# Mutating an antibody Fv against CutA

Our target was the bacterial divalent-cation tolerance protein CutA.

Target sequence: MNPPAPSQVLIALSTAPDEAAATAIARAMVEARVAACVNIVPQLRSIYRWRGRVEEAGEWLLLIKTAADRRTDLQRVLDELHPYEVPELVFIDVVDGLPAYLRWVLDETREGTPGTAA

Starting Fv, with VH and VL each numbered sequentially: VH: EVQLVQSGAEVKKPGESLKISCKGSGYAFSSFFTGWVRQMPGKGLEWMGDILPKNSKITYSEKFKVQVTISADKSISTAYLQWSSLKASDTAMYYCARNKFDARNGERYFMDYWGQGTLVTVSS VL: DIVMTQTPLSLSVTPGQPASISCRSSQSLLHSDGNTYLHWYLQKPGQSPQLLIYKVSNRFSGVPDRFSGSGSGTDFTLKISRVEAEDVGVYYCSQTLQTPPTFGQGTKVEIK

In silico complex, binder last:
């Protein structure tokens, strides 16, 4: 049995303005099988420039384990549930990993496993 | 399945008070603005105001700010529109809707999901 | 307040034919961030409004590609390339550049 290629798995990063939004998004992504797992990291301090001003916000980091072929549906779930009109969403390639873990991520993100989203 | 469900139709007399509700589900209700829009019979749409429940930030249209009170109870994911003394001219359909906003400055963009509406009839 | 003016106020269309609705704002809807805050809603008979297009030309999720928006500054257009029975209702343009958000008076689209 060939191990899955690391490039089939992605890490996605997003941020939420509060715990309620982070939890709702994370739960929806796992239930829709567009993510195998979402880590929610509280107490993030974001410092950024916006419209000429340096601003700061407390945020929640979403560290999302997903499959490359789920990107479009993951973005759709995020767009539906994220309170920001332009939320952070970036994808990071996985260069290597434990084969059993990578396989688990791919298996848990297969569309067509009915009845689990509820 | 983002959903906003409003309270049922109301038939009232002038001078009576009224509080109608809008319950959001399928999303983090307290993290979005919920806005109110009036539609008078046979007329177009009018924005009345909105609320961000997590910090109780309320904005009113100048036309409506002395006529109604907007509030929310985030523990039950519900926004409210309230009159202390109804007038016949308050007869209309009232919609709630969810707004996304700018992460940096809180500016509202567009109303992406709407409630089914609450018909309020005020007559003698 | 920014006044939004729609033309025509009523439109009767043969099924399968195109339709076009114009919206004009009393001032430019271009924001300093480069976005233009003009949106389109459809209110089908007996239903609440639903978002069709945001920021001039972006179709909302689930909106068929026969709907398109265009325009800039103060002049905007919604086009339906082939009108279907499910497209009947009242179409509203709306601005969110300034508070209060305002709506056009609506364009009723009917099948003849």
């Amino acid at each position: 049995m060939n191990p899955p290629a690391p490039s089939q798995v992605l890490i996605a990063l997003s941020t939420a303005p509060d715990e309620a939004a982070a939890t709702a998004i994370a739960r929806a992504m796992v239930e829709a099988r567009v993510a195998a797992c979402v880590n929610i990291v509280p107490q993030l301090r974001s410092i950024y420039r916006w419209r000429g001003r340096v601003e700061e916000a407390g945020e929640w980091l979403l560290l999302i384990k997903t499959a490359a072929d789920r990107r479009t549906d993951l973005q759709r779930v995020l767009d539906e549930l994220h309170p920001y009109e332009v939320p952070e969403l970036v994808f990071i390639d996985v260069v290597d990993g434990l084969p059993a873990y990578l396989r688990w991520v791919l298996d848990e993100t297969r569309e067509g496993t009915p009845g689990t989203a509820a | 399945e983002v959903q906003l469900v409003q309270s049922g139709a109301e038939v009232k007399k002038p001078g009576e008070s009224l509080k109608i509700s809008c319950k959001g589900s399928g999303y983090a209700f307290s993290s979005f603005f919920t806005g109110w829009v009036r539609q008078m019979p046979g007329k177009g749409l009018e924005w009345m105001g909105d609320i961000l429940p997590k910090n109780s930030k309320i904005t009113y249209s100048e036309k409506f700010k002395v006529q109604v009170t907007i509030s929310a109870d985030k523990s039950i994911s519900t926004a409210y529109l309230q009159w202390s003394s109804l007038k016949a001219s308050d007869t209309a359909m009232y919609y709630c809707a969810r707004n996304k906003f700018d992460a940096r400055n809180g500016e509202r963009y567009f109303m992406d999901y709407w409630g089914q509406g609450t018909l309020v009839t005020v007559s003698s | 307040d920014i006044v939004m003016t729609q033309t025509p106020l009523s439109l009767s269309v043969t099924p399968g034919q195109p339709a076009s609705i114009s919206c004009r704002s009393s001032q430019s809807l271009l924001h300093s961030d480069g976005n233009t805050y003009l949106h389109w809603y459809l209110q089908k008979p007996g239903q609440s409004p639903q978002l069709l297009i945001y920021k001039v030309s972006n179709r909302f999720s689930g909106v068929p590609d026969r709907f398109s928006g265009s325009g800039s500054g103060t002049d905007f257009t919604l086009k339906i390339s082939r009108v279907e029975a499910e497209d009947v209702g009242v179409y509203y343009c709306s601005q969110t550049l300034q508070t209060p958000p305002t709506f056009g008076q609506g364009t009723k689209v009917e099948i003849k």

Nothing here was measured: every structure and every outcome is a computed prediction.

## Trial 1: R to K at VH position 98

We began in CDR-H3, with R to K at position 98. The arginine donated a hydrogen bond to the backbone of CutA's E80.

The variant ranked far worse than the start, which remained our template, the best design so far. No reliable model of the complex emerged. Lysine kept the positive charge, so the reach and hydrogen-bonding geometry of arginine's guanidinium group probably mattered.

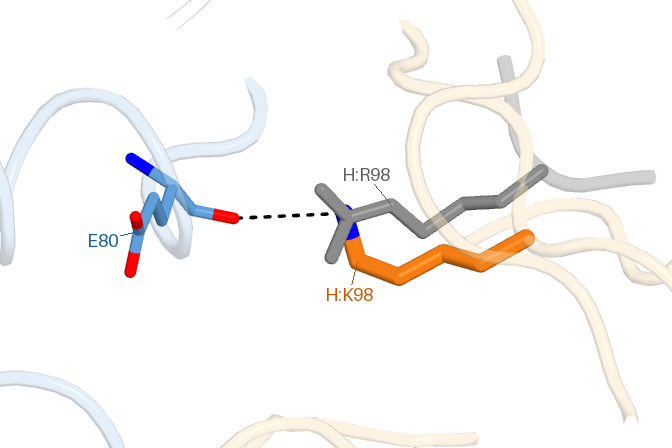
R to K at VH position 98 beside CutA's E80, with the old side chain in gray, the new one in orange and the target in blue. The close-ups each come from a single predicted structure, whose polar contacts are dashed; only those that persist from model to model count as bonds in the text.

## Trial 2: D to I at VH position 102

Further along that loop came D to I at position 102. The aspartate lay against CutA's W50, hydrogen-bonded to it, and formed a salt bridge with the neighboring R51.

The modelled interaction got stronger, and this variant became the template. Isoleucine gave up the polar contacts but stayed against the tryptophan. Nearby, VH A103 moved from target Y84 to W50, VH R104 left W50 for a salt bridge with target E59, and VH F32 lost contact with target L81. A hydrophobic side chain may have suited the indole ring, though the rearrangement could also have supplied the gain.

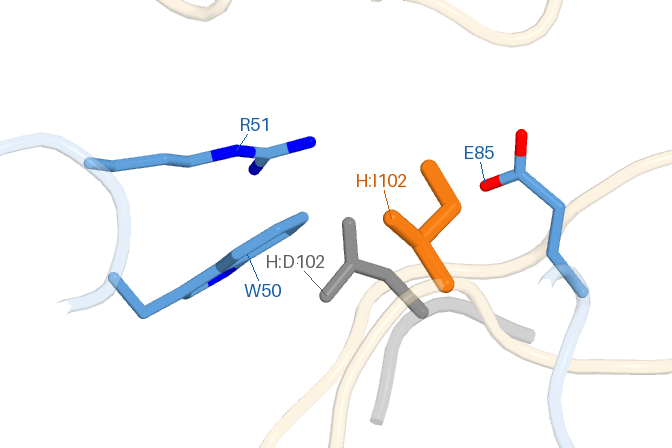
D to I at VH position 102, with CutA's W50, R51 and E85.

## Trial 3: S to Y at VH position 31

Over in CDR-H1, S to Y at position 31 replaced a serine that hydrogen-bonded to CutA's D18.

This design ranked far below the template and could not be placed on the target with any certainty. Tyrosine also has a hydroxyl, but at the end of a bulky ring it presumably could not stand in for serine's.

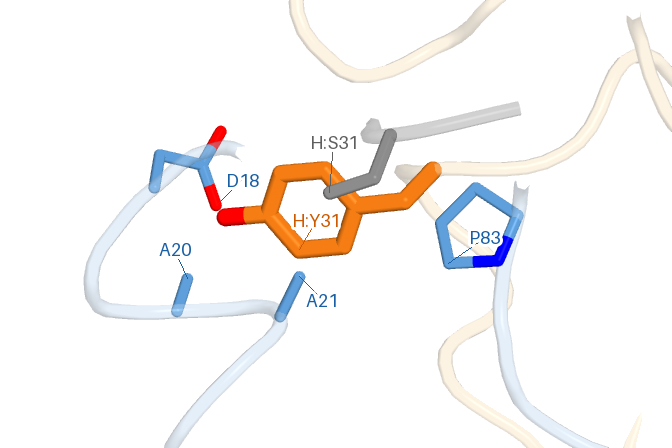
S to Y at VH position 31, with CutA's D18, A20, A21 and P83.

## Trial 4: G to Y at VH position 26 and F to Y at VH position 32

Two CDR-H1 mutations came together: G to Y at position 26 and F to Y at position 32. The glycine only grazed CutA's L81, while the phenylalanine rested on its H82 and P83.

The pair weakened the modelled interaction and was dropped. VH Y26 still hardly reached the target. VH Y32 kept the ring contacts and added hydrogen bonds to the backbone of target L81 and H82, but VH Y113 lost its bond to target E80. The new bonds may not have repaid that loss and the cost of taking a hydroxyl out of water, although neither mutation could be blamed individually.

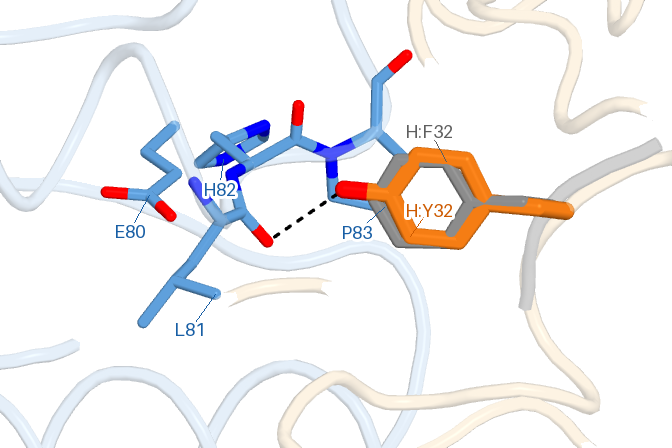
F to Y at VH position 32, with CutA's E80, L81, H82 and P83.

## Trial 5: A to D at VH position 103

Back in CDR-H3, A to D at position 103 put a charge where a methyl group had touched CutA's W50.

The design ranked better and took over as the template. The aspartate itself only brushed target R51. Around it, VH I102 shifted from target W50 to E85, VH K100 traded packing on target P83 for E85, and VH R108 came close to the like-charged R51. An acid may have eased this crowding of positive charge, but the contacts offered no clear explanation.

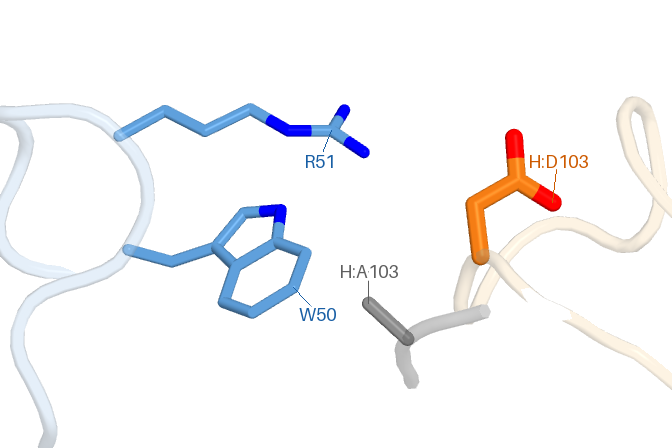
A to D at VH position 103, with CutA's W50 and R51.

## Trial 6: K to L at VH position 100

Next was K to L at position 100. This lysine hydrogen-bonded to the backbone of CutA's D79 and H82 and lay along its Y84 and E85.

The ranking was much worse, with no dependable structure to inspect. Lysine's ammonium group suits backbone carbonyls exposed where a helix ends, as one did here. Leucine cannot make those bonds, so the mutation likely removed an anchor.

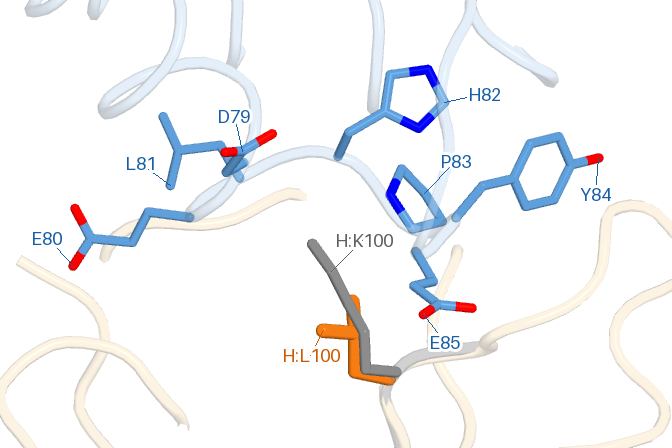
K to L at VH position 100, overlaid on the template's pose, with CutA's D79 through E85.

## Trial 7: S to I at VH position 31 and I to D at VH position 102

This trial combined S to I at position 31 with I to D at position 102, the latter restoring the starting residue. In the template, the serine bonded to CutA's D18 and the isoleucine leaned on its E85.

Together they ranked far worse, and the binding mode was left uncertain. Losing either contact could have hurt, and this trial alone could not separate them.

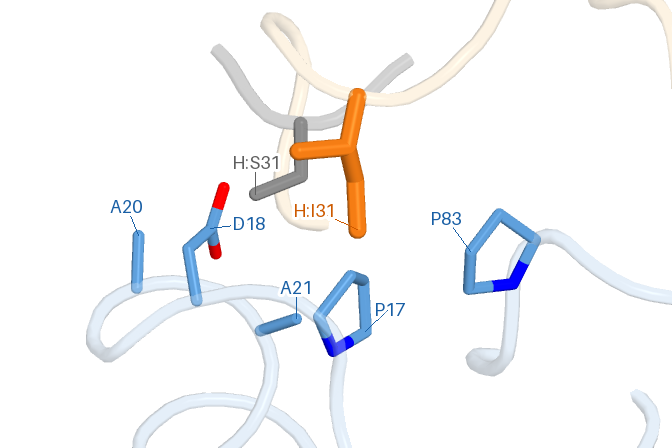
S to I at VH position 31, with CutA's P17, D18, A20, A21 and P83.

## Trial 8: R to N at VH position 98

With R to N at position 98, a neutral amide replaced the arginine that reached the backbone of CutA's E80.

The modelled interaction got much weaker, and no trustworthy pose was found. Asparagine can donate hydrogen bonds but was probably too short. Taken with the lysine result, this suggested a need for arginine's length and head group together.

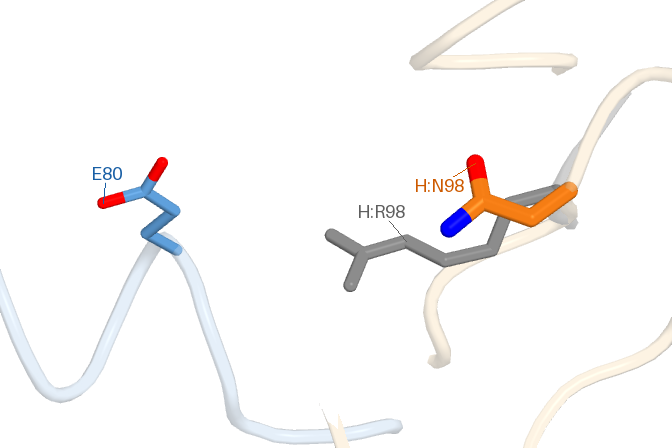
R to N at VH position 98, overlaid on the template's pose, with CutA's E80.

## Trial 9: S to I at VH position 31

Here S to I at position 31 appeared alone, replacing the hydroxyl that bonded to CutA's D18.

It ranked far worse, so this mutation could by itself have accounted for the large drop in trial 7. Isoleucine settled against target A21 and P83, but the hydrogen bond was gone, and VH A28 lost its packing on target A20 and A21. The larger side chain seemed to gain contacts at its neighbor's expense.

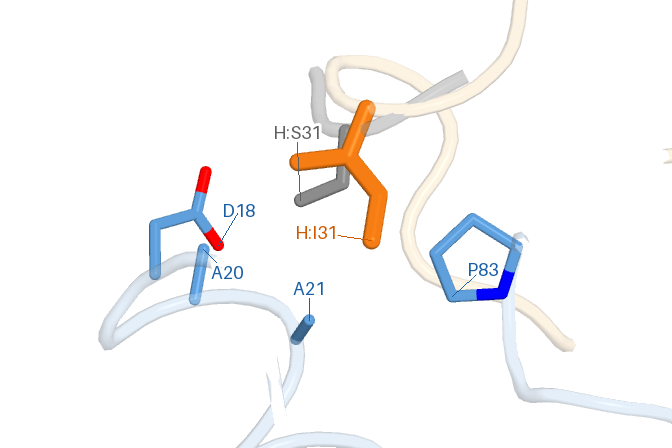
S to I at VH position 31, with CutA's D18, A20, A21 and P83.

## Trial 10: S to D at VH position 31

Then came S to D at position 31, exchanging the serine bonded to CutA's D18 for another short, polar residue.

Compared with the template, the modelled interaction was far weaker, and the complex had no well-defined arrangement. A carboxylate normally cannot donate a hydrogen bond, and it would be expected to repel the target's aspartate.

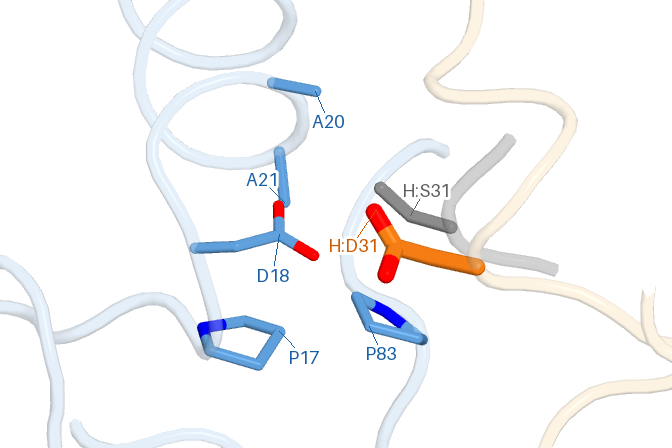
S to D at VH position 31, with CutA's P17, D18, A20, A21 and P83.

## Trial 11: S to V at VH position 31 and D to M at VL position 33

Both chains changed here, with S to V at position 31 of VH and D to M at position 33 of VL. The serine bonded to CutA's D18, and the CDR-L1 aspartate sat against its R51 in a salt bridge.

This combination ranked much worse. Valine touched target P83 and methionine stayed against R51, but both polar links vanished, as did the contact between VH I102 and target E85. Nonpolar packing was apparently a poor substitute beside these charged residues, though each mutation's share remained unknown.

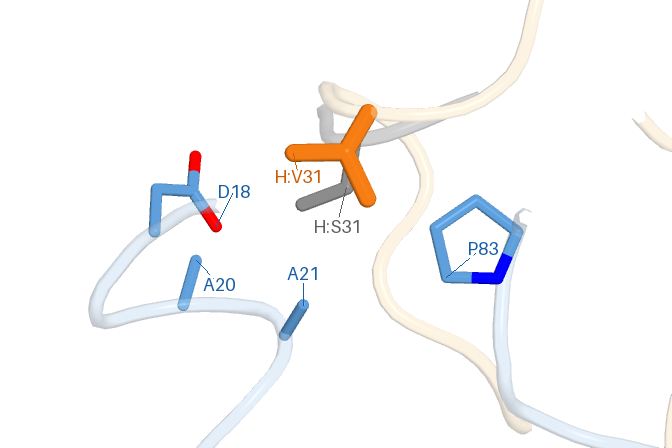
S to V at VH position 31, with CutA's D18, A20, A21 and P83.

## Trial 12: K to Y at VH position 54 and H to D at VL position 31

Another pair joined K to Y at position 54 of VH with H to D at position 31 of VL. The CDR-H2 lysine formed a salt bridge with CutA's D18, while the CDR-L1 histidine just skimmed its R51.

The modelled interaction got weaker, so the template stood. Tyrosine merely rested against target D18, the new aspartate formed a salt bridge with R51, and VH S31 gained a hydrogen bond to the backbone of target A21. Perhaps the lost salt bridge was worth more than the new one, but neither mutation was tested alone.

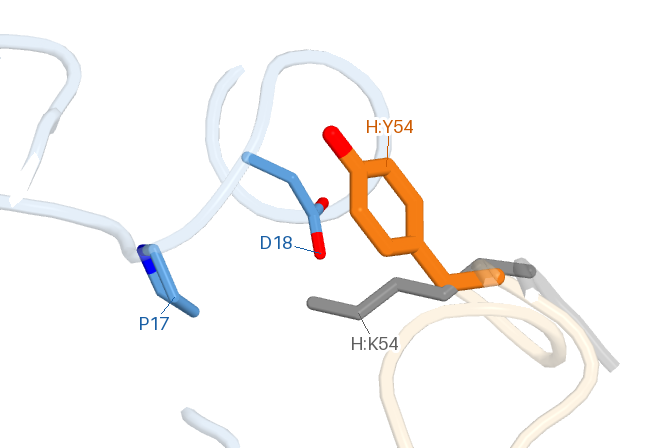
K to Y at VH position 54, with CutA's P17 and D18.

## Trial 13: F to Q at VH position 101 and R to H at VH position 108

Within CDR-H3, F to Q at position 101 accompanied R to H at position 108. The phenylalanine's ring touched CutA's P83 and Y84, and its backbone hydrogen-bonded to the target's at P83 and E85. The arginine sat near target R51, also positively charged.

This variant ranked better, and both mutations entered the template. Glutamine preserved the backbone bonds and the Y84 contact while giving up packing on P83. Histidine hydrogen-bonded to R51. Replacing repulsion with a hydrogen bond was a plausible source of the gain, but the credit belonged to the pair.

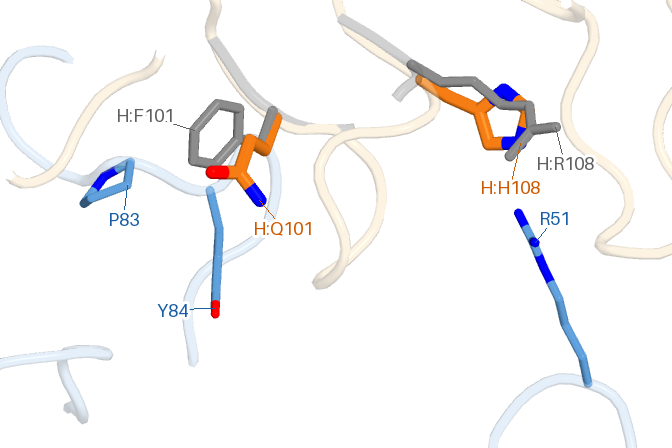
F to Q at VH position 101 and R to H at VH position 108, with CutA's R51, P83 and Y84.

## Trial 14: F to I at VH position 32

In CDR-H1, F to I at position 32 replaced a ring that by now lay across CutA's L81, H82 and P83.

The modelled interaction weakened, and the mutation was not kept. Isoleucine reached only P83, suggesting that a smaller, branched side chain could not cover the same surface.

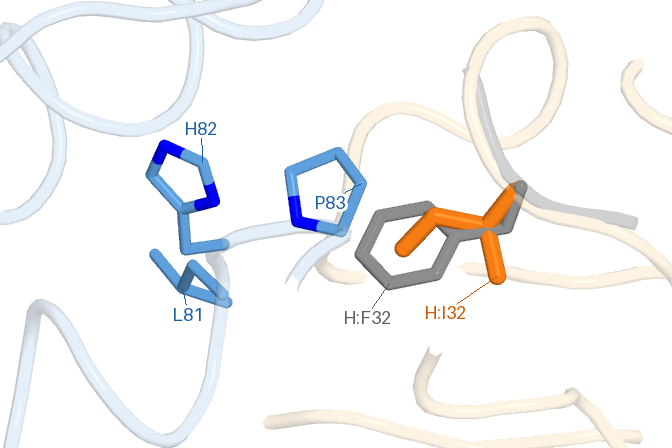
F to I at VH position 32, with CutA's L81, H82 and P83.

## The resulting design and CutA's preferences

The best design overall came from trial 13 and ranked far better than the start. Its mutations were all in VH: F to Q at position 101, D to I at position 102, A to D at position 103 and R to H at position 108.

Final sequence: VH: EVQLVQSGAEVKKPGESLKISCKGSGYAFSSFFTGWVRQMPGKGLEWMGDILPKNSKITYSEKFKVQVTISADKSISTAYLQWSSLKASDTAMYYCARNKQIDRNGEHYFMDYWGQGTLVTVSS VL: DIVMTQTPLSLSVTPGQPASISCRSSQSLLHSDGNTYLHWYLQKPGQSPQLLIYKVSNRFSGVPDRFSGSGSGTDFTLKISRVEAEDVGVYYCSQTLQTPPTFGQGTKVEIK

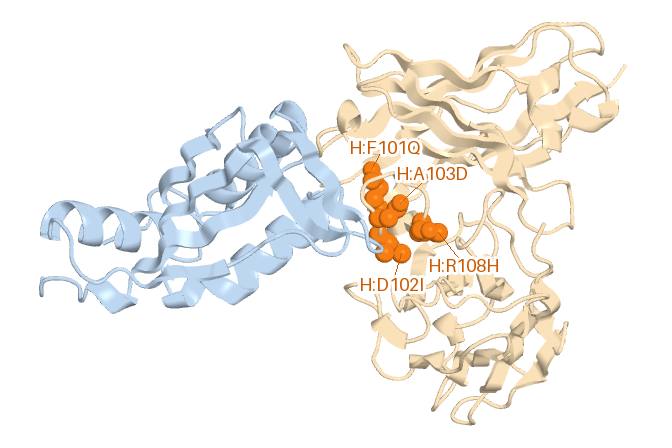
The whole final complex, with CutA in pale blue, the Fv in pale orange and side chains that differ from the start as orange spheres.

So what did CutA want from a binder? Along its stretch from D79 to E85, the predictions favored hydrogen bonds to the target's backbone, made by the long basic side chains of VH R98 and K100 and by the main chain at VH position 101. They also favored phenylalanine at VH position 32, isoleucine at 102 and, for less clear reasons, aspartate at 103.

The target's charges were best met by complementary partners. In the final model, target D18 paired with the small donor VH S31 and the basic VH K54, and target E85 with VL K55. Target R51 met the acidic VH E107 and VL D33, along with VH H108.

Above all, the predictions argued against bulky, hydrophobic or acidic residues at VH position 31, and against shortening VH R98 or K100. Less directly, the paired trials favored keeping the existing salt bridges in CDR-H2 and CDR-L1, and keeping positive charge away from CutA's R51.